Client: A tryptophan stands out in this site, near the end of a helix and just before a long loop. The target is a Mor (Middle operon regulator) family transcriptional regulator from Pseudomonadota, possibly just one domain of it.

Target sequence: MTVNAEMPELLNEIADKTARILRERVGTDKDLAAHVGAELARNLAETWGGQTVYIPQGIGMYIHERDEQIFAEFNGTNHAELARKYKISMQWVYSIVKKMRAAKFEQMQPSLFED

Starting 66-residue minibinder: MASVEEVVDELMEFFEDIIDRIIERGPPGPGNEERVIEFLDRMYDNFYDTVREVVELLAEERRRRR

Structure prediction before any mutation:
């Protein structure tokens, strides 16, 4: 169970990165930042629930194709409709649209970003 | 201090990298793409809600210290 064996390592990375961001970007006290990072990691571990998750081959391509379809259907205001249709949170839809919009803009005008 | 939105965005970008590693390193096997995505969405949504609340509280505490 590769994911289960690596979960403690991933949780430590989350705690450490969170603490660093809080110290560097928010100015949070070092001890408080470490505590908050540890609490966020603990909360995530509870969500994981100790489940073994098997990853189907090609899920990365499946997700990429889904994200392209979501962006193609996005009309500027239909985040909630897309979240319901594709069965993901609105926050994830916002992230997908933001990233795809940036990628599409760069693709349309590559000379603005390549010199 | 960075804005609440900038801090939350940075944390969520890091968390998305963690999701990518789970997908790349997870035990291969017969799975359902929709169930895996549902699981990942629960993790994403939970982390986002927690991160936003915590960052907002920390920003509020810094303002109160003045």
């Amino acid at each position: 169970m590769t994911v289960n064996a690596e979960m403690p390592e991933l949780l430590n990375e989350i705690a450490d990165k969170t603490a660093r961001i809080l110290r560097e970007r928010v100015g949070t006290d070092k001890d408080l930042a470490a505590h908050v990072g540890a609490e966020l990691a603990r909360n995530l571990a509870e969500t994981w629930g100790g489940q073994t998750v098997y990853i189907p081959q090609g899920i990365g391509m499946y997700i990429h194709e889904r994200d392209e379809q979501i962006f193609a259907e996005f009309n500027g205001t239909n985040h909630a409709e897309l979240a319901r249709k594709y069965k993901i949170s609105m926050q994830w839809v916002y992230s997908i649209v933001k990233k795809m919009r940036a990628a599409k803009f760069e693709q349309m005008q590559p000379s603005l970003f390549e010199d | 201090m960075a804005s609440v939105e900038e801090v939350v965005d940075e944390l969520m970008e890091f968390f998305e990298d963690i999701i990518d590693r789970i997908i790349e390193r997870g035990p291969p096997g017969p799975g359902n793409e929709e169930r895996v995505i549902e699981f990942l969405d629960r993790m994403y949504d939970n982390f986002y809600d927690t991160v936003r609340e915590v960052v907002e509280l920390l920003a509020e505490e810094r303002r109160r210290r003045r």

Consultant: That is the target's Trp48, which both binder helices touch. Every structure and outcome here is a model's prediction, with no laboratory measurement behind it. Each step is compared with the reference, the best design so far. Changed residues are the binder's, and the partners they contact are the target's.

Client: Take L40F, in helix 2, where the binder's Leu40 rests on Trp92. Is it worth keeping?

Consultant: Not especially; predicted binding barely changes. The ring meets Trp48 and Ile55 instead, apparently trading one hydrophobic contact for another.

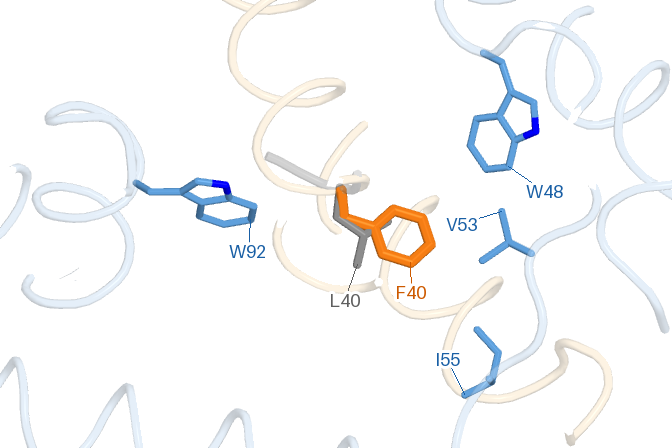
L40F near target Trp48, Ile55 and Trp92, with the old side chain gray, the new one orange and target residues blue. Throughout, dashed lines are the polar contacts of just the one model drawn; a bond that most other predictions lack is treated as absent in the text.

Client: V36F+L40F also replaces Val36, which touches Ile59. Does it at least equal the reference?

Consultant: Yes, it matches it in the prediction. Phe36 spreads over Val53, Ile55, Pro56 and Ile59, and Phe40 meets Trp48. There seems to be room for bulk but no reward, so the starting design stays.

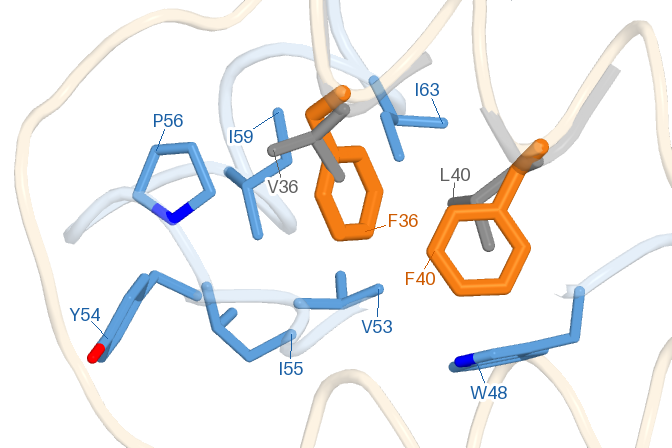
V36F+L40F with target Trp48, Val53, Ile55, Pro56 and Ile59.

Client: In helix 1, Leu11 lies against Thr18 and Ile21, while Glu16 hydrogen-bonds to Ser95 and pairs with Lys99. How does L11I+E16D rate for affinity?

Consultant: Null, most likely, in the model. Ile11 keeps only Ile21, and Asp16 only Ser95. The binder's Asp20 takes over the salt bridge to Lys99, which may compensate.

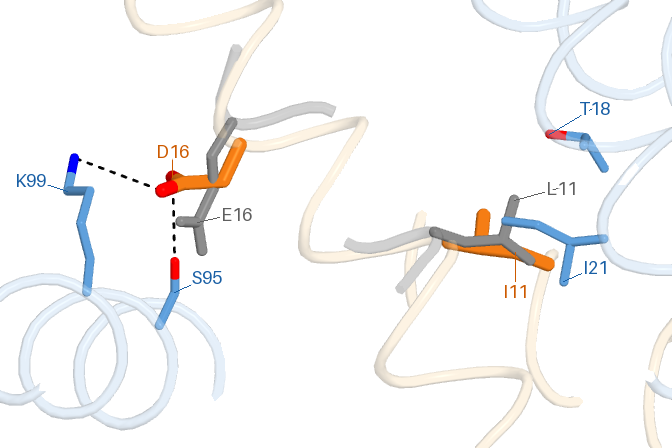
L11I+E16D with target Thr18, Ile21, Ser95 and Lys99.

Client: Gly29, in the binder's loop, grazes Tyr54 through Pro56. Asp41 contacts Ile88 and Trp92 and hydrogen-bonds to Ser89, backbone included. Does G29M+D41Y reduce affinity?

Consultant: Yes, it is predicted to. Met29 reaches Tyr54 and Pro56, and Tyr41 hydrogen-bonds to Trp92, but the Ser89 bonds vanish, as does the backbone bond from the binder's Pro27 to Ile55. Either loss could outweigh the added packing.

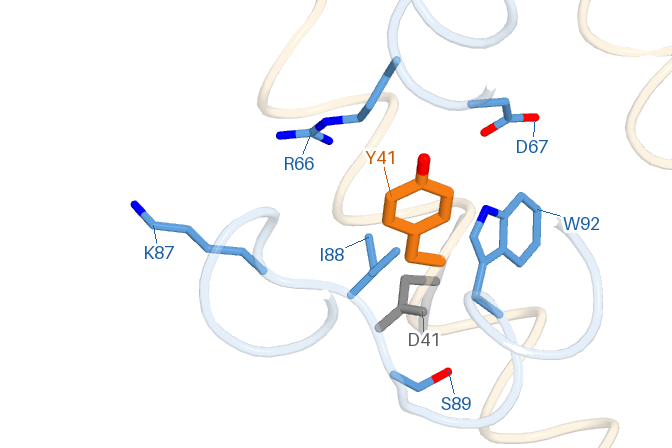
D41Y with target Ile88, Ser89 and Trp92.

Client: Met1 sits on Val26, and Gly31, in the loop, skims Tyr54 and Pro56. Is M1I+G31P worth adopting?

Consultant: No, modelled binding declines. Ile1 leaves Val26, and Pro31 hardly reaches Pro56. Proline may constrain the loop awkwardly, though the two changes can't be separated here.

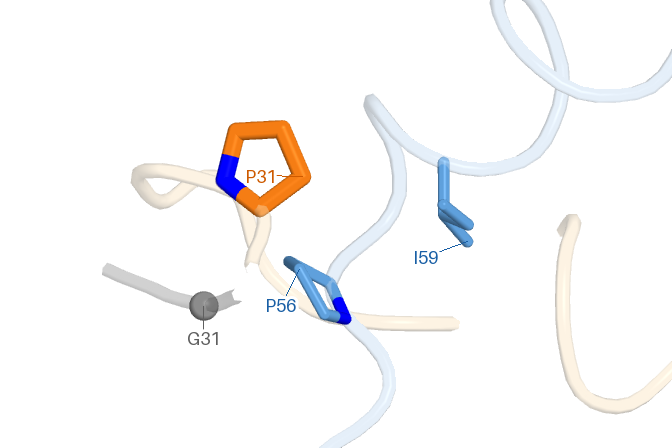
G31P near target Pro56 and Ile59, with the old binder laid onto the new pose.

Client: Pro28 only brushes Tyr54 and Ile55. Arg62, near the end of helix 2, touches Gly27 and hydrogen-bonds to the Val26 backbone. Does P28R+R62A clear the bar?

Consultant: Yes, and it is predicted to surpass it, so this becomes the reference. Arg28 lies against Ile55, while Ala62 gives up the hydrogen bond. Removing proline may let the loop settle against the target, but either change could be responsible.

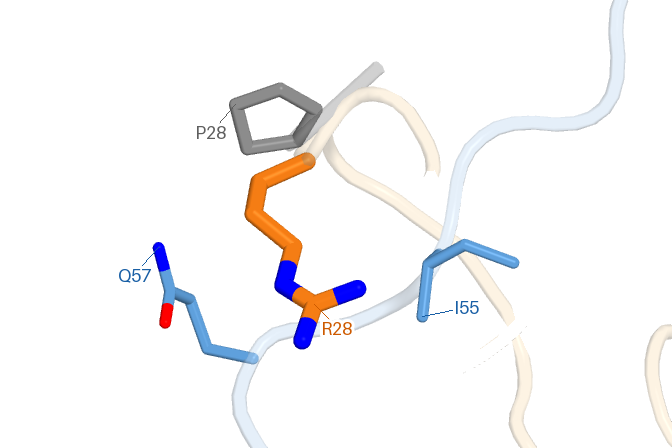
P28R with target Ile55 and Gln57.

Client: How would you rate E33P? Glu33, early in helix 2, contacts Pro56, Ile59 and Tyr62.

Consultant: Probably null for computed affinity. Pro33 retains Pro56 and Tyr62. Proline often fits a helix's first turn, and the charge appears dispensable.

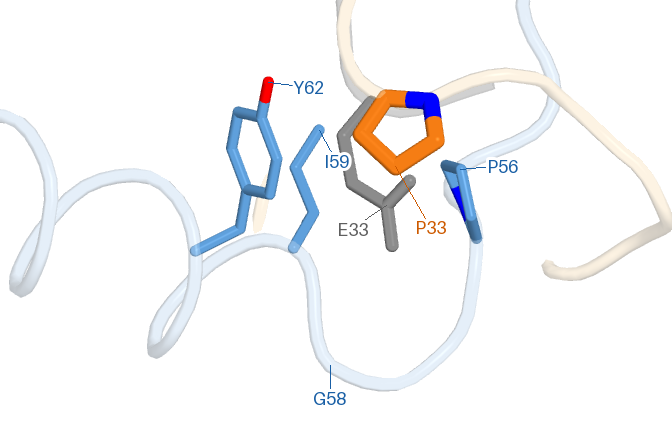
E33P with target Pro56, Ile59 and Tyr62.

Client: Gly31 is just within reach of Pro56, and Ala62 of Val26. Does G31E+A62Q weaken binding?

Consultant: No, the prediction leaves it as is. Glu31 meets Tyr54 and Gln62 meets Val26. Flexible polar chains may gain little on these nonpolar groups.

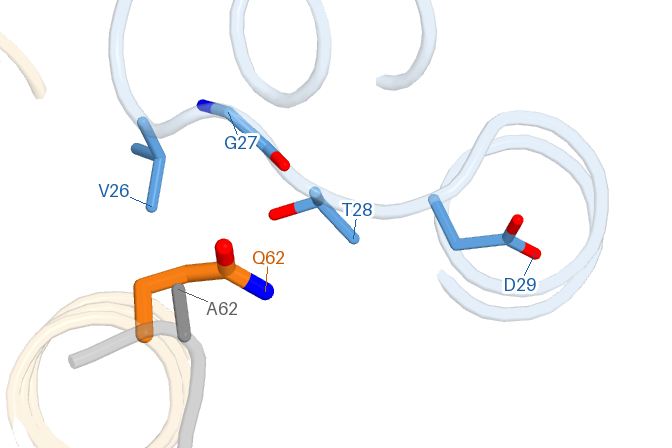
A62Q with target Val26, Gly27 and Thr28.

Client: The binder's Arg25 now only skims Met1 and Glu6, while its Met43 lies on Leu44, Thr47 and Trp48. Should R25N+M43V be kept?

Consultant: There is little reason to; predicted binding hardly moves. Asn25 stays peripheral and Val43 retains Thr47 and Trp48. The binder's Leu40 also reaches Trp48, perhaps offsetting the smaller side chain.

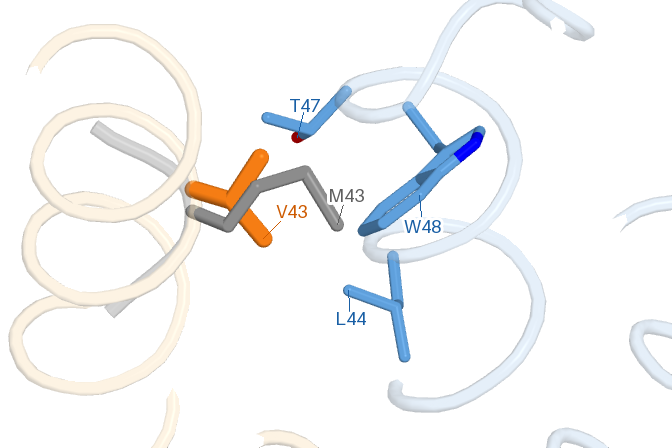
M43V with target Leu44, Thr47 and Trp48.

Client: M1P replaces the methionine resting on Val26. Is it as good as the reference?

Consultant: Yes, the model has them level. Pro1 loses Val26 and merely grazes Arg25. That terminal contact seems expendable, which hints that Pro31 caused the earlier decline.

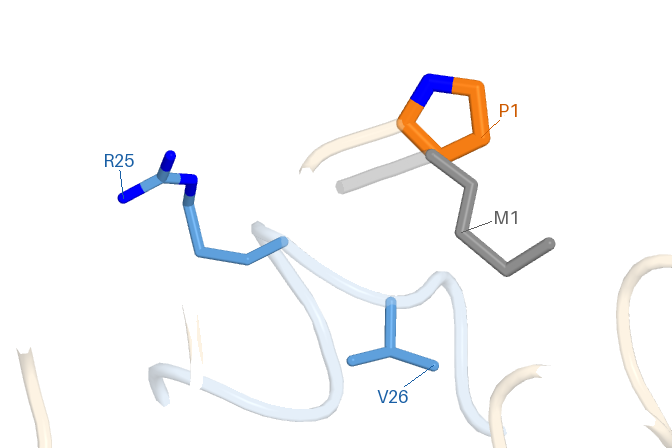
M1P with target Arg25 and Val26.

Client: Rate G31W, where the glycine has only its faint contact with Pro56.

Consultant: Positive, most likely, for predicted affinity, and it becomes the reference. Trp31 covers Gln51, Val53 and Tyr54, and the binder's Arg28 now hydrogen-bonds to the Ile55 backbone. A broad aromatic ring plausibly buries this loop's surface better than glycine, proline or glutamate.

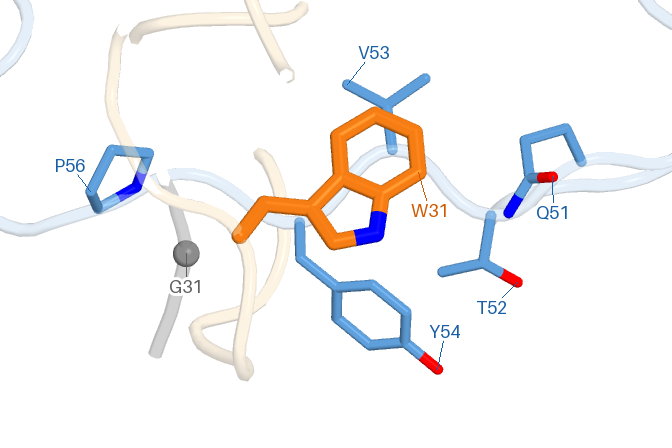
G31W with target Gln51, Val53, Tyr54 and Pro56.

Client: In helix 1, Glu10 forms a salt bridge with Arg25, and Ile18 touches Leu10. Does E10A+I18M lower affinity?

Consultant: Yes, the computed affinity drops. Ala10 forfeits the salt bridge. Met18 extends to Ile14, Leu44 and Trp48, while the binder's Phe15 loses Ile14. Lost charge pairing or crowding could explain it.

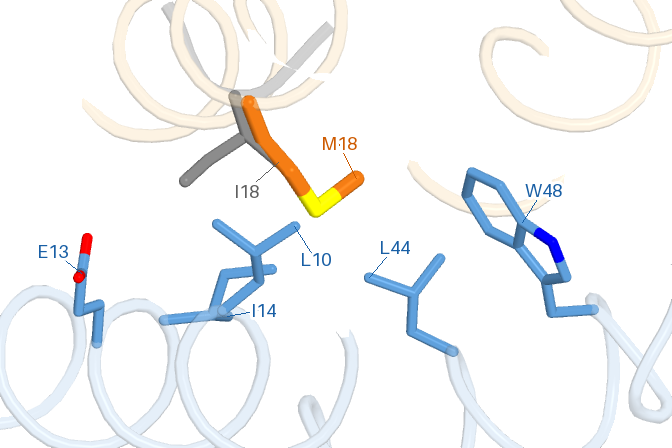
I18M with target Leu10, Ile14, Leu44 and Trp48.

Client: Thr50, in helix 2, leans on the target's Leu40. Would T50D be worth having?

Consultant: No, binding is expected to decline. Asp50 keeps that contact and hydrogen-bonds to Asn43, but putting a charge against leucine probably costs more than the bond returns.

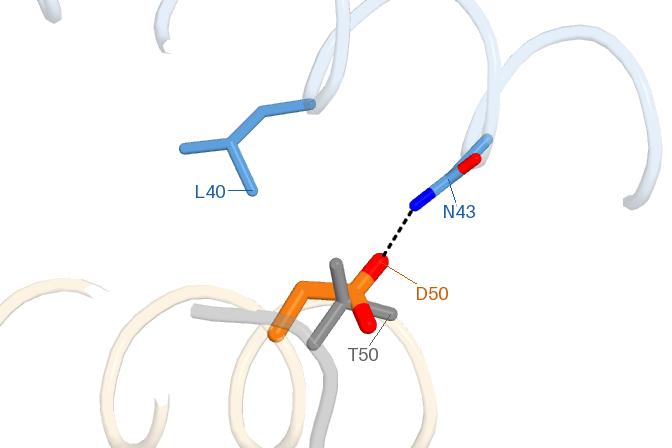
T50D with target Leu40 and Asn43.

Client: Does I18M alone, replacing the isoleucine on Leu10, meet the reference?

Consultant: No, it falls short in the prediction. Met18 adds Ile14 and Leu44, and again the binder's Phe15 loses Ile14. Methionine is thus enough for a decline, perhaps because it competes with a neighbor for space.

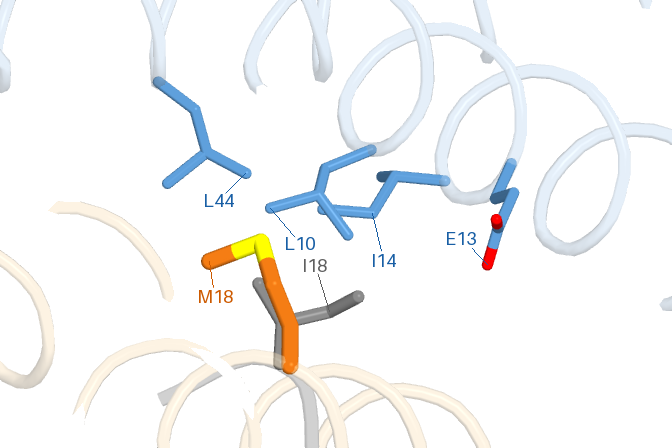
I18M with target Leu10, Ile14 and Leu44.

Client: Asn32, in the loop, brushes Pro56, and Asp45, in helix 2, touches Ser89. What is your rating of N32S+D45A?

Consultant: Null is the likeliest reading of the model. Both replacements make only faint contact with those same partners, suggesting neither original side chain contributes much.

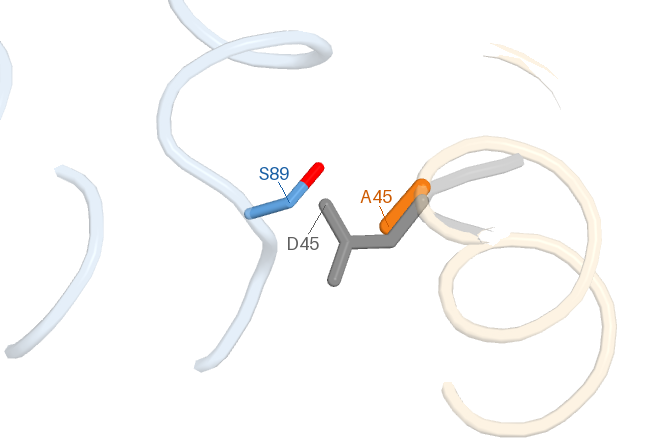
D45A with target Ser89.

Client: Does A62V cost affinity? The alanine scarcely reaches Val26.

Consultant: Yes, the model says it does. Val62 sits against Val26, yet far away the binder's Trp31 shifts off Gln51. The local contacts don't explain the decline; valine's poor fit to helices might contribute.

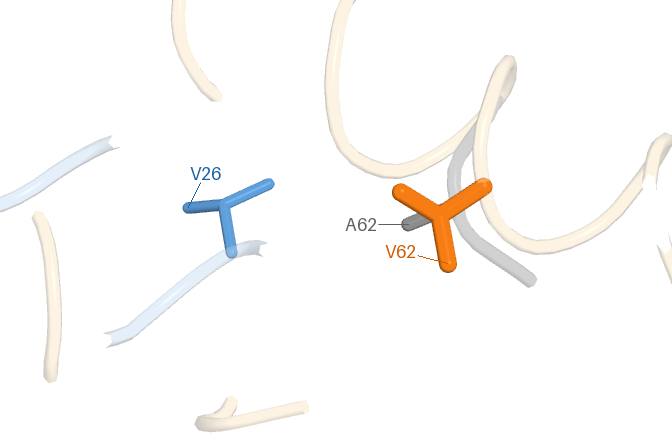
A62V with target Val26.

Client: Leu11 contacts Thr18 and Ile21, and Ala59, in helix 2, just grazes Val26. Is L11I+A59V one to keep?

Consultant: Yes, predicted binding improves, making this the reference. Ile11 keeps Ile21, Val59 closes on Val26, and the binder's Phe47 and Val51 gain contact with the target's Leu40. L11I made no difference alongside E16D, so Val59 filling a gap is plausible, though never tested alone.

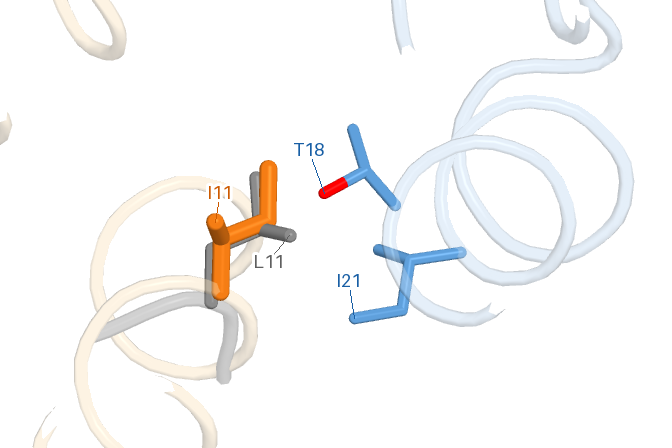
L11I with target Thr18 and Ile21.

Client: The binder's Arg25 now pairs with Glu6, and its Phe39 covers Trp48, Gln51 and Val53. Does R25E+F39V clear the bar?

Consultant: No, it is predicted to fall far short. Glu25 loses the salt bridge and puts like charges near each other, while Val39 hardly reaches Val53. Since asparagine was tolerated at 25, I suspect the missing ring, but charge reversal could matter too.

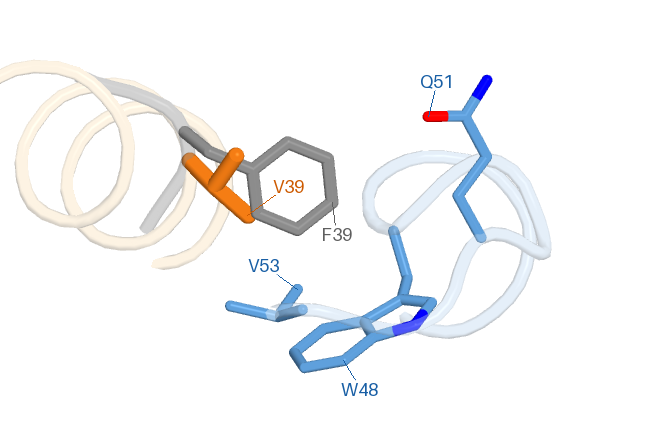
F39V with target Trp48, Gln51 and Val53.

Client: Glu33 contacts Pro56, Ile59 and Tyr62, and Asp41 holds Ser89 by hydrogen bonds beside Ile88 and Trp92. How does E33D+D41A rate?

Consultant: Strongly negative for predicted affinity. Asp33 loses Pro56, and Ala41 keeps Ile88 and Trp92 but cannot bond to Ser89. Position 33 accepted proline, whereas both variants lacking Asp41 did worse, which points toward those bonds without isolating them.

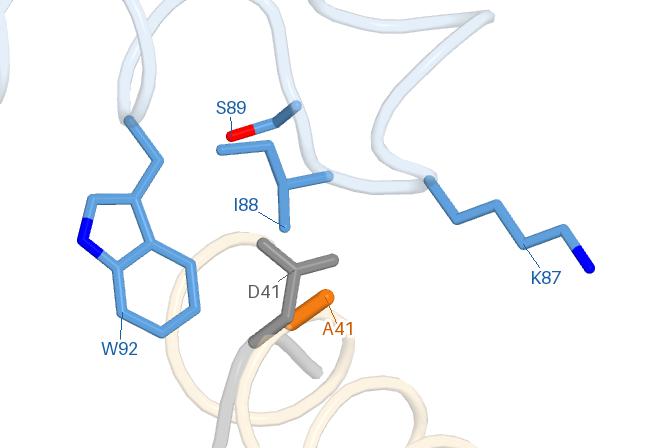
D41A with target Ile88, Ser89 and Trp92.

Client: Which design is best overall?

Consultant: The one carrying L11I+P28R+G31W+A59V+R62A, predicted to bind far better than the start, with a confidently modelled interface.

Final sequence: MASVEEVVDEIMEFFEDIIDRIIERGPRGPWNEERVIEFLDRMYDNFYDTVREVVELLVEEARRRR

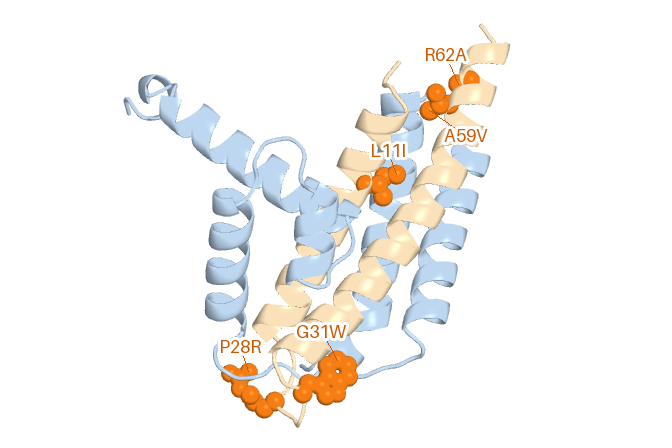
The whole final complex, with the target pale blue, the binder pale orange and side chains that differ from the start as orange spheres.

Client: What does this target want from a binder?

Consultant: The predictions favor aromatic cover around the target's Trp48 and the following loop, supplied by binder Trp31 and Phe39. Trp31 is the one gain traced to a single change. They also appear to favor an aspartate at binder position 41 to hydrogen-bond with target Ser89.

Along the target's hydrophobic helix faces, the preferred design places Phe15, Ile18 and Phe47 around target Ile14, and Val59 against target Val26. At the edges, binder Glu10, Glu16 and Arg25 meet opposite charges, though their individual value is uncertain. Binder positions 1, 33 and 40 seem tolerant.

The predictions disfavor methionine at binder position 18, aspartate at 50 and valine at 62. From paired changes, they also caution against proline at 31, shrinking Phe39, making position 25 acidic and replacing Asp41. Extra contact alone often brings no predicted gain, so a larger side chain should have an open surface to cover without displacing its neighbors.